# Fitting a nanobody to a DUF4431 domain-containing protein

How do you grip a surface that mixes greasy rings with charged groups and loop backbone? This site on a DUF4431 domain-containing protein from Oxalobacteraceae has all three. Covering a ring is usually favorable, but any polar group that a binder takes out of water needs a new partner.

Here we compare mutants of a nanobody, each built on the best design so far. Every structure and binding outcome is a computed prediction, and nothing has been measured.

Target sequence: MRTVLKIASIALCSFSYMTVNAACLKYEPEEVTLAGKLHRETFPGSPNFESVADGDERETGFYLTLAQPICTQADSGSDRQAHESVREVQLVLSKEQYASLRPQLGQQLKLRGQLFSSFTGHHHADVLLRVDP

Starting nanobody: EVQLVESGGGLVQPGGSLRLSCAASGFTFRYYYMSWVRQAPGKGLEWIGRISRGGSTKYNPSLKSLVTISRDNSKNTLYLQMNSLRAEDTATYYCARERPGSYDPGLSSLAYWGQGTTVTVSS

This is the structural model for those sequences.
């Protein structure tokens, strides 16, 4: 299993050679701001998480396609895994947040919240953003 | 029926680059994590990496510097870009569809496989 190594170093040499190890984002309770395009997706849900056509429930949610990929650090206090190249996050929203964000589907925006990694079949992306109230 | 068809293999010189494609049909491609796997002649299967539904990637650490996985959900196609190829990268390359809910990527999470495409790295 790949481990994301956090090395905060800045070596100012020619750009043909420089290694810069920026810190990857931490999971909750760390606050992050992510920028990207808001969109809606439907994926298969219970019981098998395989095929709506074969009888699994529809699970529709909002997602942010990131303008630039991010990486996340493993969290020693949980099973939250490091992810090196995250291009899309699943949003965890209240009913009120769904209503307020729905007019912004398809638009670029910034969202602030806390990250966690997938741990059930209802999580359709590797990384999720619990969006601040 | 589920079908995965790899293409783009062939002969390439050491130091060269090659892009493999995997055309998917018979299932809703965007629902699934996808992986690439290779098998060198006379060797076991080696997992190369995976890509999430939305394009997030994870790689076998020993191969990370050599490969890039991407996908185009509108074309139902998975890609493997390989650079700086060496003779030991000679192998049959397979794309594979992951079982839903697998959180530990690797060979054991793969359910359906393509037929493979052969890459030969030789001068």
């Amino acid at each position: 299993m790949r481990t994301v190594l956090k090395i905060a170093s800045i070596a100012l040499c020619s750009f043909s050679y420089m290694t810069v190890n920026a810190a990857c984002l931490k999971y909750e309770p760390e606050e992050v701001t992510l920028a990207g395009k808001l969109h809606r997706e439907t994926f298969p849900g219970s019981p098998n998480f395989e095929s709506v056509a074969d009888g699994d429930e529809r699970e529709t949610g909002f997602y942010l396609t990131l303008a630039q990929p991010i990486c996340t650090q493993a969290d020693s206090g949980s099973d939250r895994q490091a992810h090196e190249s995250v291009r899309e996050v699943q949003l965890v929203l209240s009913k009120e947040q769904y209503a307020s964000l729905r007019p912004q589907l398809g638009q670029q925006l910034k969202l602030r919240g806390q990250l966690f990694s997938s741990f059930t079949g209802h999580h359709h992306a590797d990384v999720l953003l619990r969006v601040d109230p | 029926e589920v079908q995965l068809v790899e293409s783009g293999g062939g002969l390439v010189q050491p130091g060269g680059s090659l892009r493999l494609s995997c055309a998917a049909s018979g299932f809703t491609f965007r629902y699934y994590y996808m992986s690439w796997v290779r098998q060198a002649p006379g060797k076991g299967l080696e997992w190369i990496g995976r890509i999430s539904r939305g394009g997030s990637t994870k790689y076998n650490p020993s191969l990370k510097s050599l490969v890039t996985i991407s996908r185009d959900n509108s074309k139902n196609t998975l890609y493997l870009q390989m650079n700086s190829l060496r003779a030991e990268d000679t192998a049959t390359y397979y794309c594979a569809r992951e079982r839903p809910g697998s959180y530990d990527p690797g060979l054991s999470s793969l359910a359906y496989w393509g037929q493979g495409t052969t890459v030969t790295v030789s001068s």

Residues are numbered sequentially along each chain, without an antibody numbering scheme. All edits are in the binder, whose three recognition loops are CDR1, CDR2 and CDR3.

## 1. What does Y31L do in CDR1?

Prediction: This mutant is far less likely to bind, by the model. The binder's Y31 rests against target F43 and P44, and with leucine there the nanobody has no reliable placement. Leucine is hydrophobic too, so the flat ring may be what suits this patch. Y31 stays.

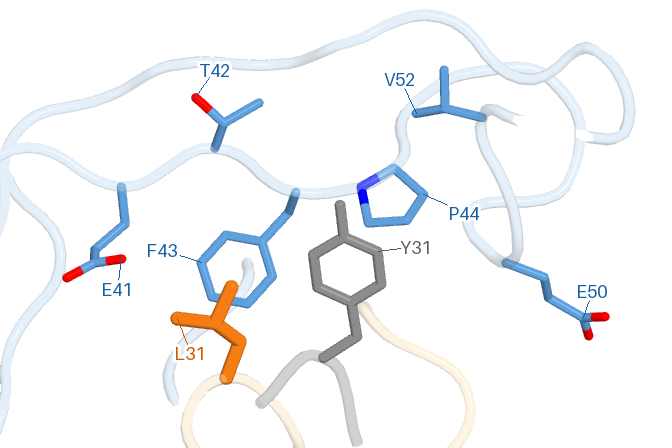
Y31L near target F43, P44 and E50, with the old side chain gray, the new one orange and target residues blue. Dashes in these pictures mark polar contacts in a single prediction; a bond that most other predictions lack is treated as absent in the text.

## 2. How does R53P/Y103R fare?

Prediction: The pair is expected to give a far weaker binder, and neither edit is kept. In CDR2, R53 lies against target F43 and H124 and hydrogen-bonds to the H124 backbone. In CDR3, Y103 covers target S118, F119 and T120 and bonds to the backbone of T120 and G121. Proline restricts the loop and arginine adds charge, but the mutant's pose is uncertain and the two effects cannot be separated.

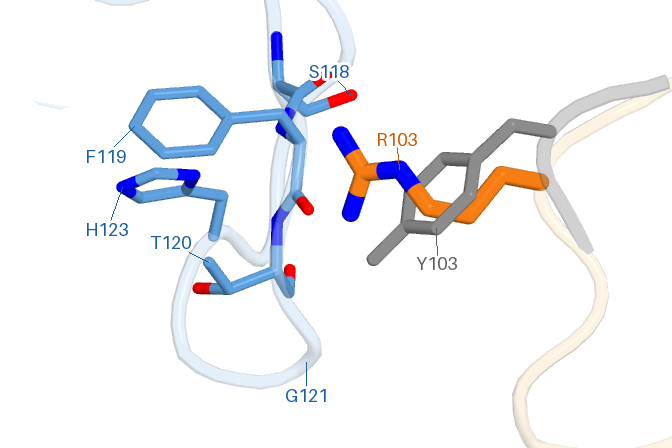
Y103R beside target S118 to G121, with the mutant laid onto the earlier design's pose.

## 3. What happens with G54Q in CDR2?

Prediction: By the model, binding becomes less likely. The binder's G54 only grazes target R87 and E88, and the glutamine version finds no dependable pose. A polar amide may be a poor match here, though there are no new contacts to check that against. The starting design stands.

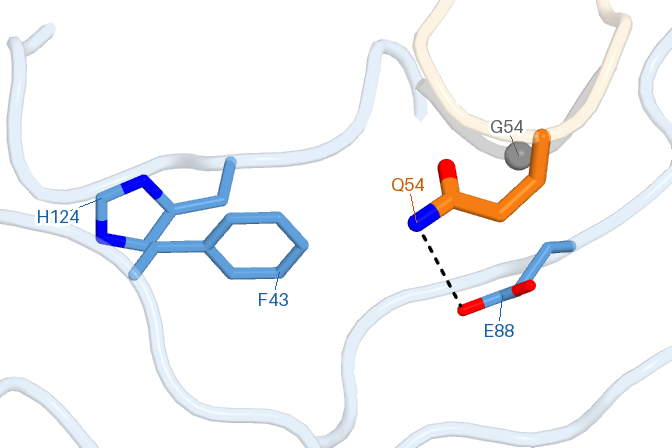
G54Q with target F43, E88 and H124.

## 4. What about G54M at the same position?

Prediction: This mutant is expected to be a stronger binder. Methionine reaches target F43, Y63 and E88, filling space that glycine leaves open. It is about as long as glutamine, which suggests that its nonpolar character is what suits the two rings. G54M is carried forward.

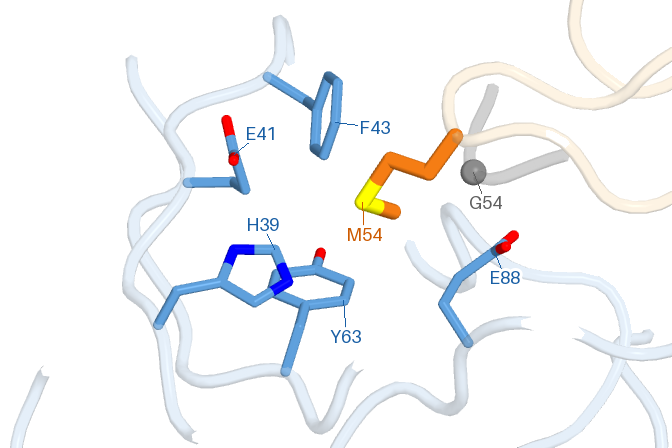
G54M among target F43, Y63 and E88.

## 5. What does Y59H/G101Q change?

Prediction: The double mutant is more likely to bind, by the model. Neither old residue has a steady target contact. H59 in CDR2 now hydrogen-bonds to target E84 through both backbone and side chain, while Q101 in CDR3 settles against target F49 and G121.

Elsewhere, binder Y31 picks up target S51 and binder K58 leans on target E84, although framework K64 loses its salt bridge to that glutamate. Either edit could account for the gain, and both join the best design so far.

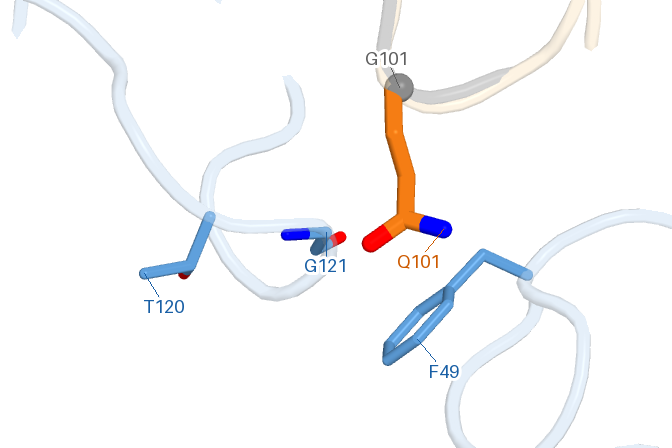
G101Q beside target F49, T120 and G121.

## 6. Where does Y32N/H59Y leave the design?

Prediction: It is about as likely to bind as before, by the model. N32 gives up the tyrosine's packing and backbone hydrogen bond with target E50, and Y59 only brushes target E84. Binder K58 also loses its contacts with target A82 and E84. A new salt bridge from binder R97 to target E50 may partly compensate. Y32 and H59 are retained.

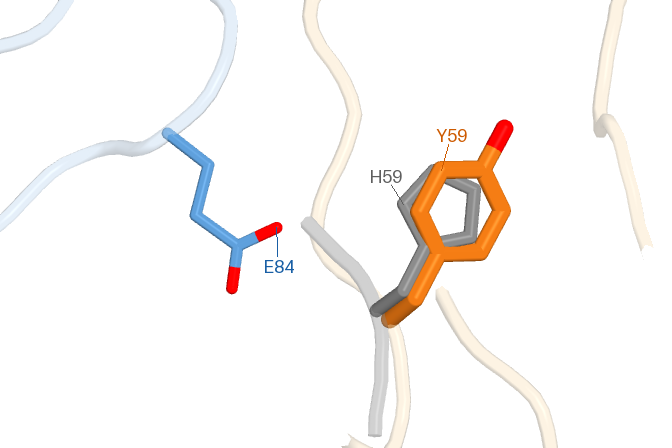
H59Y next to target E84.

## 7. How does CDR3 respond to P100L?

Prediction: A far weaker binder is expected. Leucine touches target F49 and E50 just as proline does, so the local contacts do not explain the drop. Other contacts slip, including binder Q101 with target G121 and binder Y31 with target S51, although the K64 salt bridge returns. Proline's rigid ring may be holding the loop in shape. P100 stays.

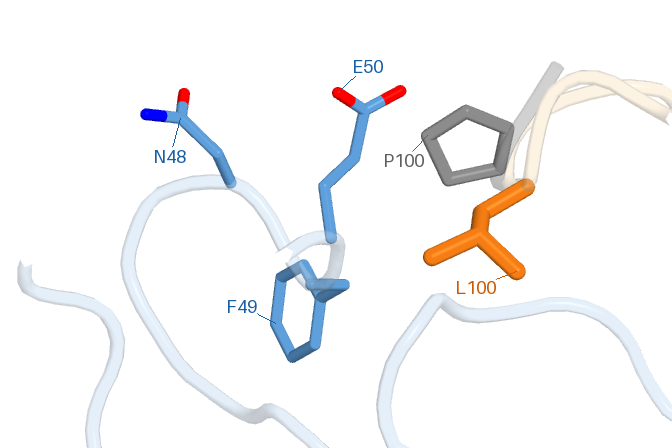
P100L with target N48, F49 and E50.

## 8. What comes of M54K/S56W?

Prediction: The model makes this mutant far less likely to bind, and it cannot be placed reliably. Lysine puts a charge where M54 meets target F43 and Y63. Tryptophan replaces a small serine that sits against target V86 and hydrogen-bonds to E88 and the R87 backbone. Charge, bulk or both could be responsible, and both edits are dropped.

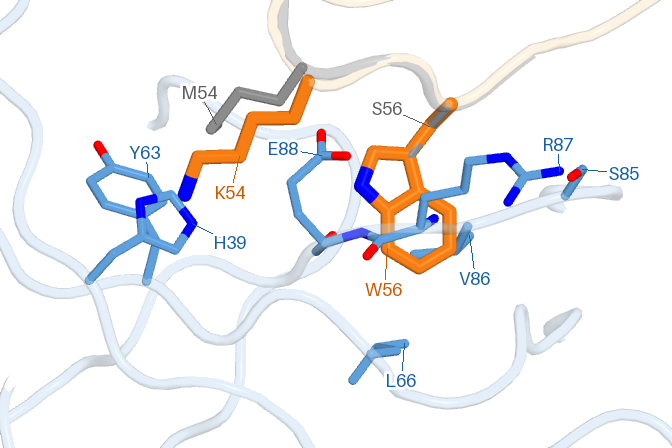
M54K/S56W near target Y63, V86, R87 and E88, with the mutant laid onto the earlier design's pose.

## 9. What is the effect of P105Q?

Prediction: Expected binding strength is essentially unchanged. P105 in CDR3 only skims target Q81, and glutamine finds no lasting partner. Two hydrogen bonds disappear without apparent cost, from binder K58 to target A82 and from binder Y103 to target Q81. This proline seems to matter less than P100, but the edit brings no gain and is not kept.

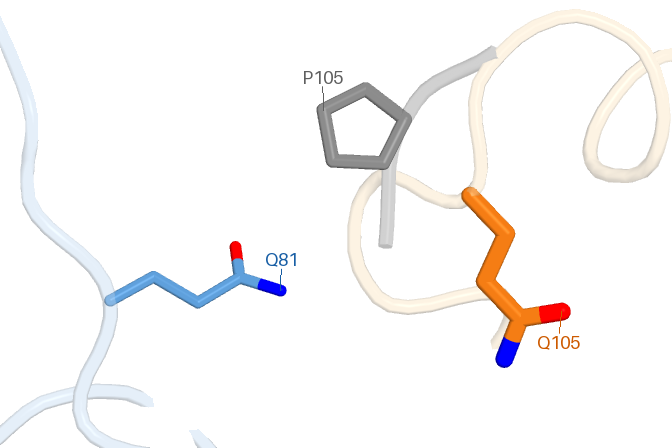
P105Q near target Q81.

## 10. What does S56Y do by itself?

Prediction: It is expected to make a far weaker binder. Serine fits against target V86 while bonding to R87 and E88, whereas the tyrosine mutant has no convincing pose. Both residues carry a hydroxyl, so size is the likely problem. That would also fit mutant 8, which has tryptophan here. S56 remains.

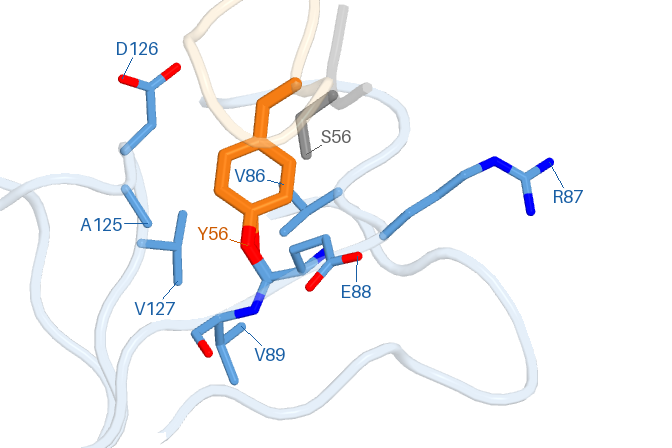
S56Y among target V86, R87, E88 and D126.

## 11. How does M54G/Y103R compare?

Prediction: This pair is less likely to bind, by the model, and is set aside. G54 loses the packing against target F43 and Y63. R103 leaves the target's S118 to G121 stretch, keeping just a glancing contact with Q81. Binder S52 and S56 also lose hydrogen bonds to target E88. Since M54G undoes an earlier gain, the drop cannot be pinned on arginine.

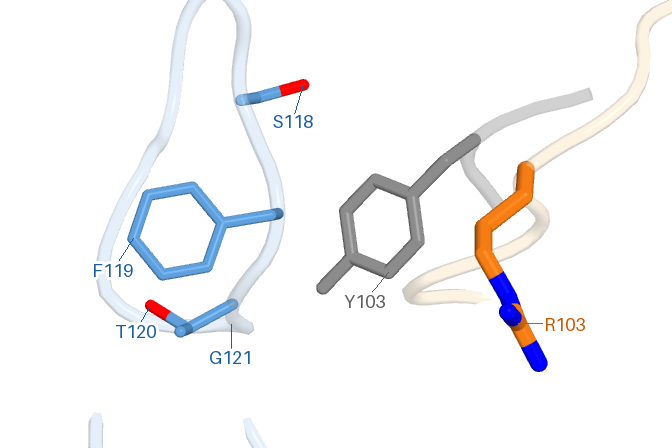
Y103R beside target S118, F119, T120 and G121.

## 12. What follows from R30I in CDR1?

Prediction: A weaker binder is expected. R30 forms a salt bridge with target E41 and a hydrogen bond to the T42 backbone. Isoleucine's side chain can make neither and only brushes E41 and F43. Binder K64 regains its bridge to target E84, but that apparently does not cover the loss. R30 is retained.

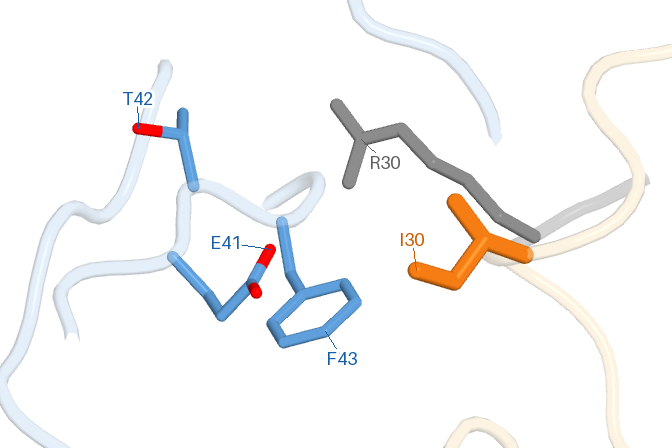
R30I with target E41, T42 and F43.

## 13. How does Y32S fare?

Prediction: The modelled likelihood of binding stays about level. Serine loses the tyrosine's contacts with target E50, while binder R97 gains a salt bridge to E50 and binder D104 gains a hydrogen bond to target Q81. The same R97 bridge appears in mutant 6, suggesting that E50 can trade one partner for another. The best design so far keeps Y32.

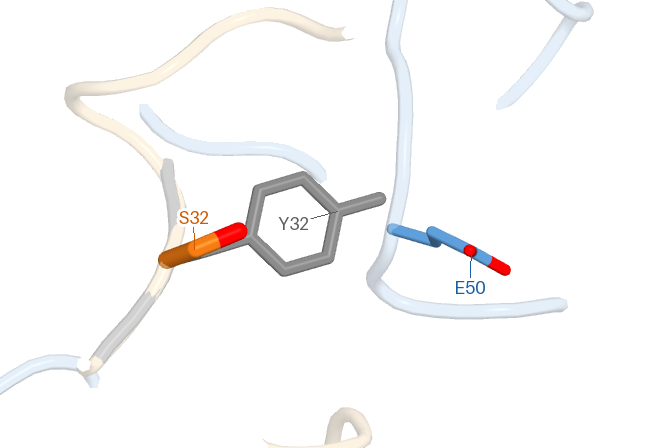
Y32S next to target E50.

## 14. What does K58N do in CDR2?

Prediction: The mutant is expected to be a stronger binder. K58 lies against target E84 and hydrogen-bonds to the A82 backbone. N58 keeps the E84 packing but bonds to target H83 and the E84 backbone, and binder H59 now nestles against E84 too. Lysine might look like the natural neighbor for a glutamate, yet a short amide that both donates and accepts hydrogen bonds seems to fit this loop better. K58N is carried forward.

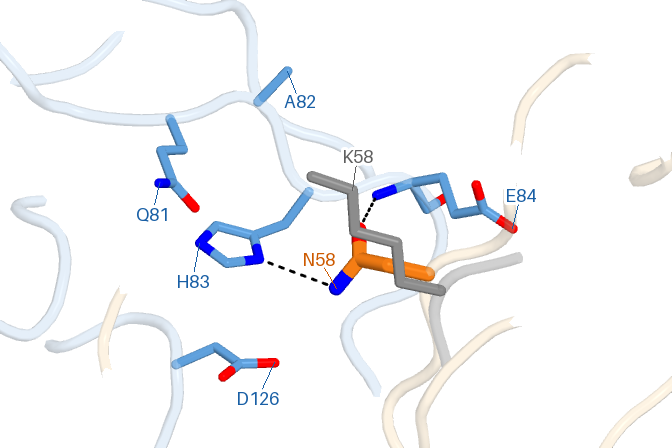
K58N beside target A82, H83 and E84.

## 15. What happens with Y103V in CDR3?

Prediction: By the model, this mutant is about equally likely to bind. Valine keeps contact with target F119 but loses the tyrosine's packing against S118 and T120 and its hydrogen bonds to Q81, T120 and G121. Binder Y32 gains packing against target E50. Perhaps covering F119 is most of what position 103 contributes. With no gain from the edit, Y103 stays.

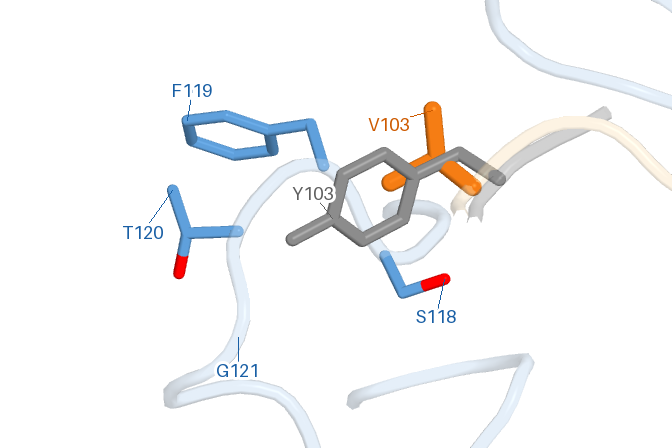
Y103V with target S118, F119, T120 and G121.

## 16. How does N58R compare?

Prediction: Binding is less likely, by the model. Arginine loses the asparagine's hydrogen bonds to target H83 and E84 and makes only faint contact with Q81, A82 and E84. As with lysine, a long positive side chain seems less suitable than a short amide. N58 remains.

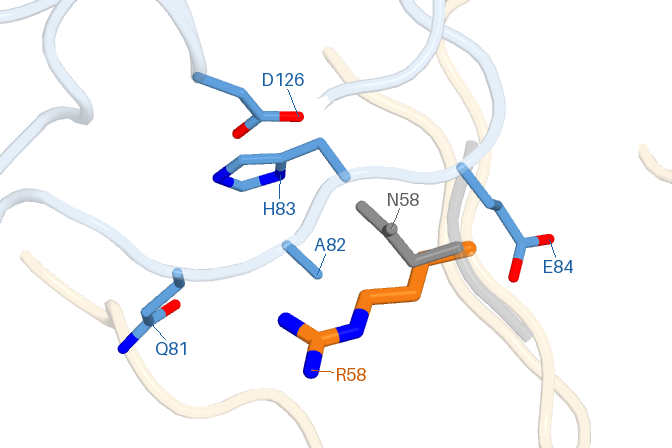
N58R near target Q81, A82, H83 and E84.

## 17. What does G55W change?

Prediction: This mutant is expected to be a weaker binder. G55 in CDR2 grazes target R87, and tryptophan, for all its size, only grazes R87 and E88. Meanwhile binder R30 loses its salt bridge to target E41. The added bulk, or the loss of glycine's flexibility, may shift how the nanobody sits. G55 is kept.

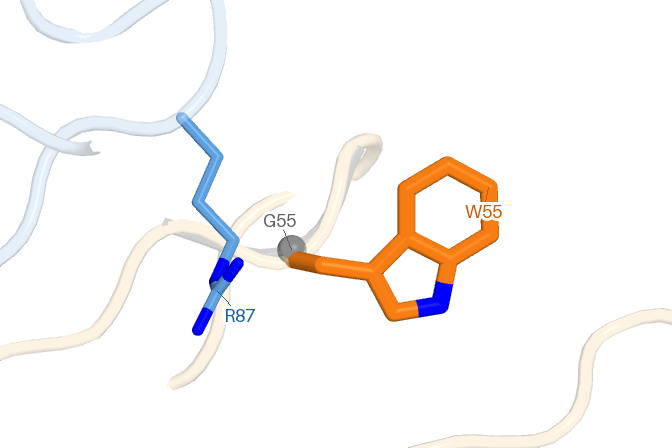
G55W next to target R87.

## 18. What is the effect of Y31A?

Prediction: The mutant is far less likely to bind, by the model. Y31 spans target F43, P44 and S51, whereas alanine reaches only P44. Taken with Y31L, this suggests that the patch needs a broad aromatic side chain. Y31 stays.

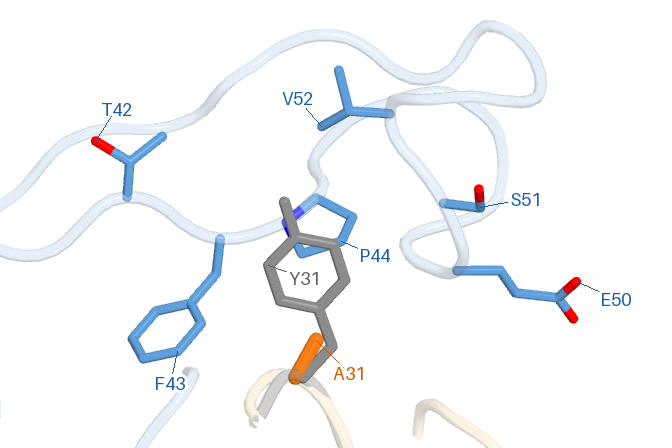
Y31A with target F43, P44 and S51.

## The best design overall

The top design is mutant 14, which differs from the start by G54M/K58N/Y59H/G101Q. It is expected to be a far stronger binder than the starting nanobody, and its interface is predicted with confidence.

Final sequence: EVQLVESGGGLVQPGGSLRLSCAASGFTFRYYYMSWVRQAPGKGLEWIGRISRMGSTNHNPSLKSLVTISRDNSKNTLYLQMNSLRAEDTATYYCARERPQSYDPGLSSLAYWGQGTTVTVSS

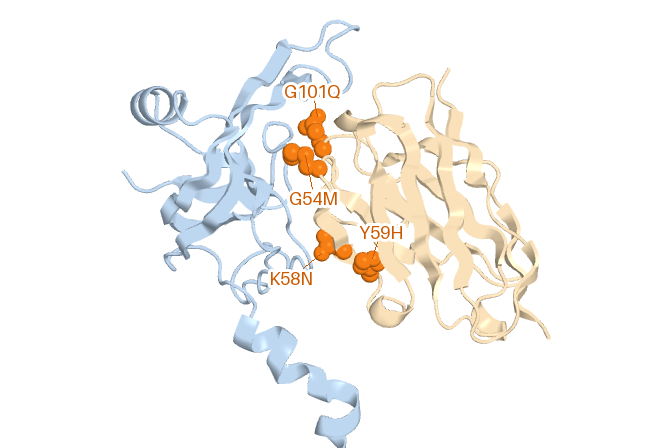
The whole final complex, with the target pale blue, the binder pale orange and the side chains that differ from the start as orange spheres.

## What this target wants from a binder

The predictions favor covering the area around target F43, with tyrosine at binder position 31 and a flexible, nonpolar methionine at 54. Binder R53 lies against the same ring, though it is never changed alone. Next door, target E41 favors the positive charge of binder R30.

Along the target's H83 to R87 loop, the model prefers compact hydrogen-bonding side chains, namely asparagine at binder position 58 and serine at 56. In CDR3 it favors proline at 100, against target F49 and E50. Binder H59 and Q101 help as a pair, reaching target E84 and F49 respectively. Binder Y33 and R50 engage target D126, but their importance is untested.

Binder positions 32, 103 and 105 are more forgiving, accepting serine, valine and glutamine respectively. The predictions argue against large rings at 55 or 56, aliphatic replacements at 30 or 31, glutamine at 54, long positive side chains at 58, and trading the proline at 100 for leucine.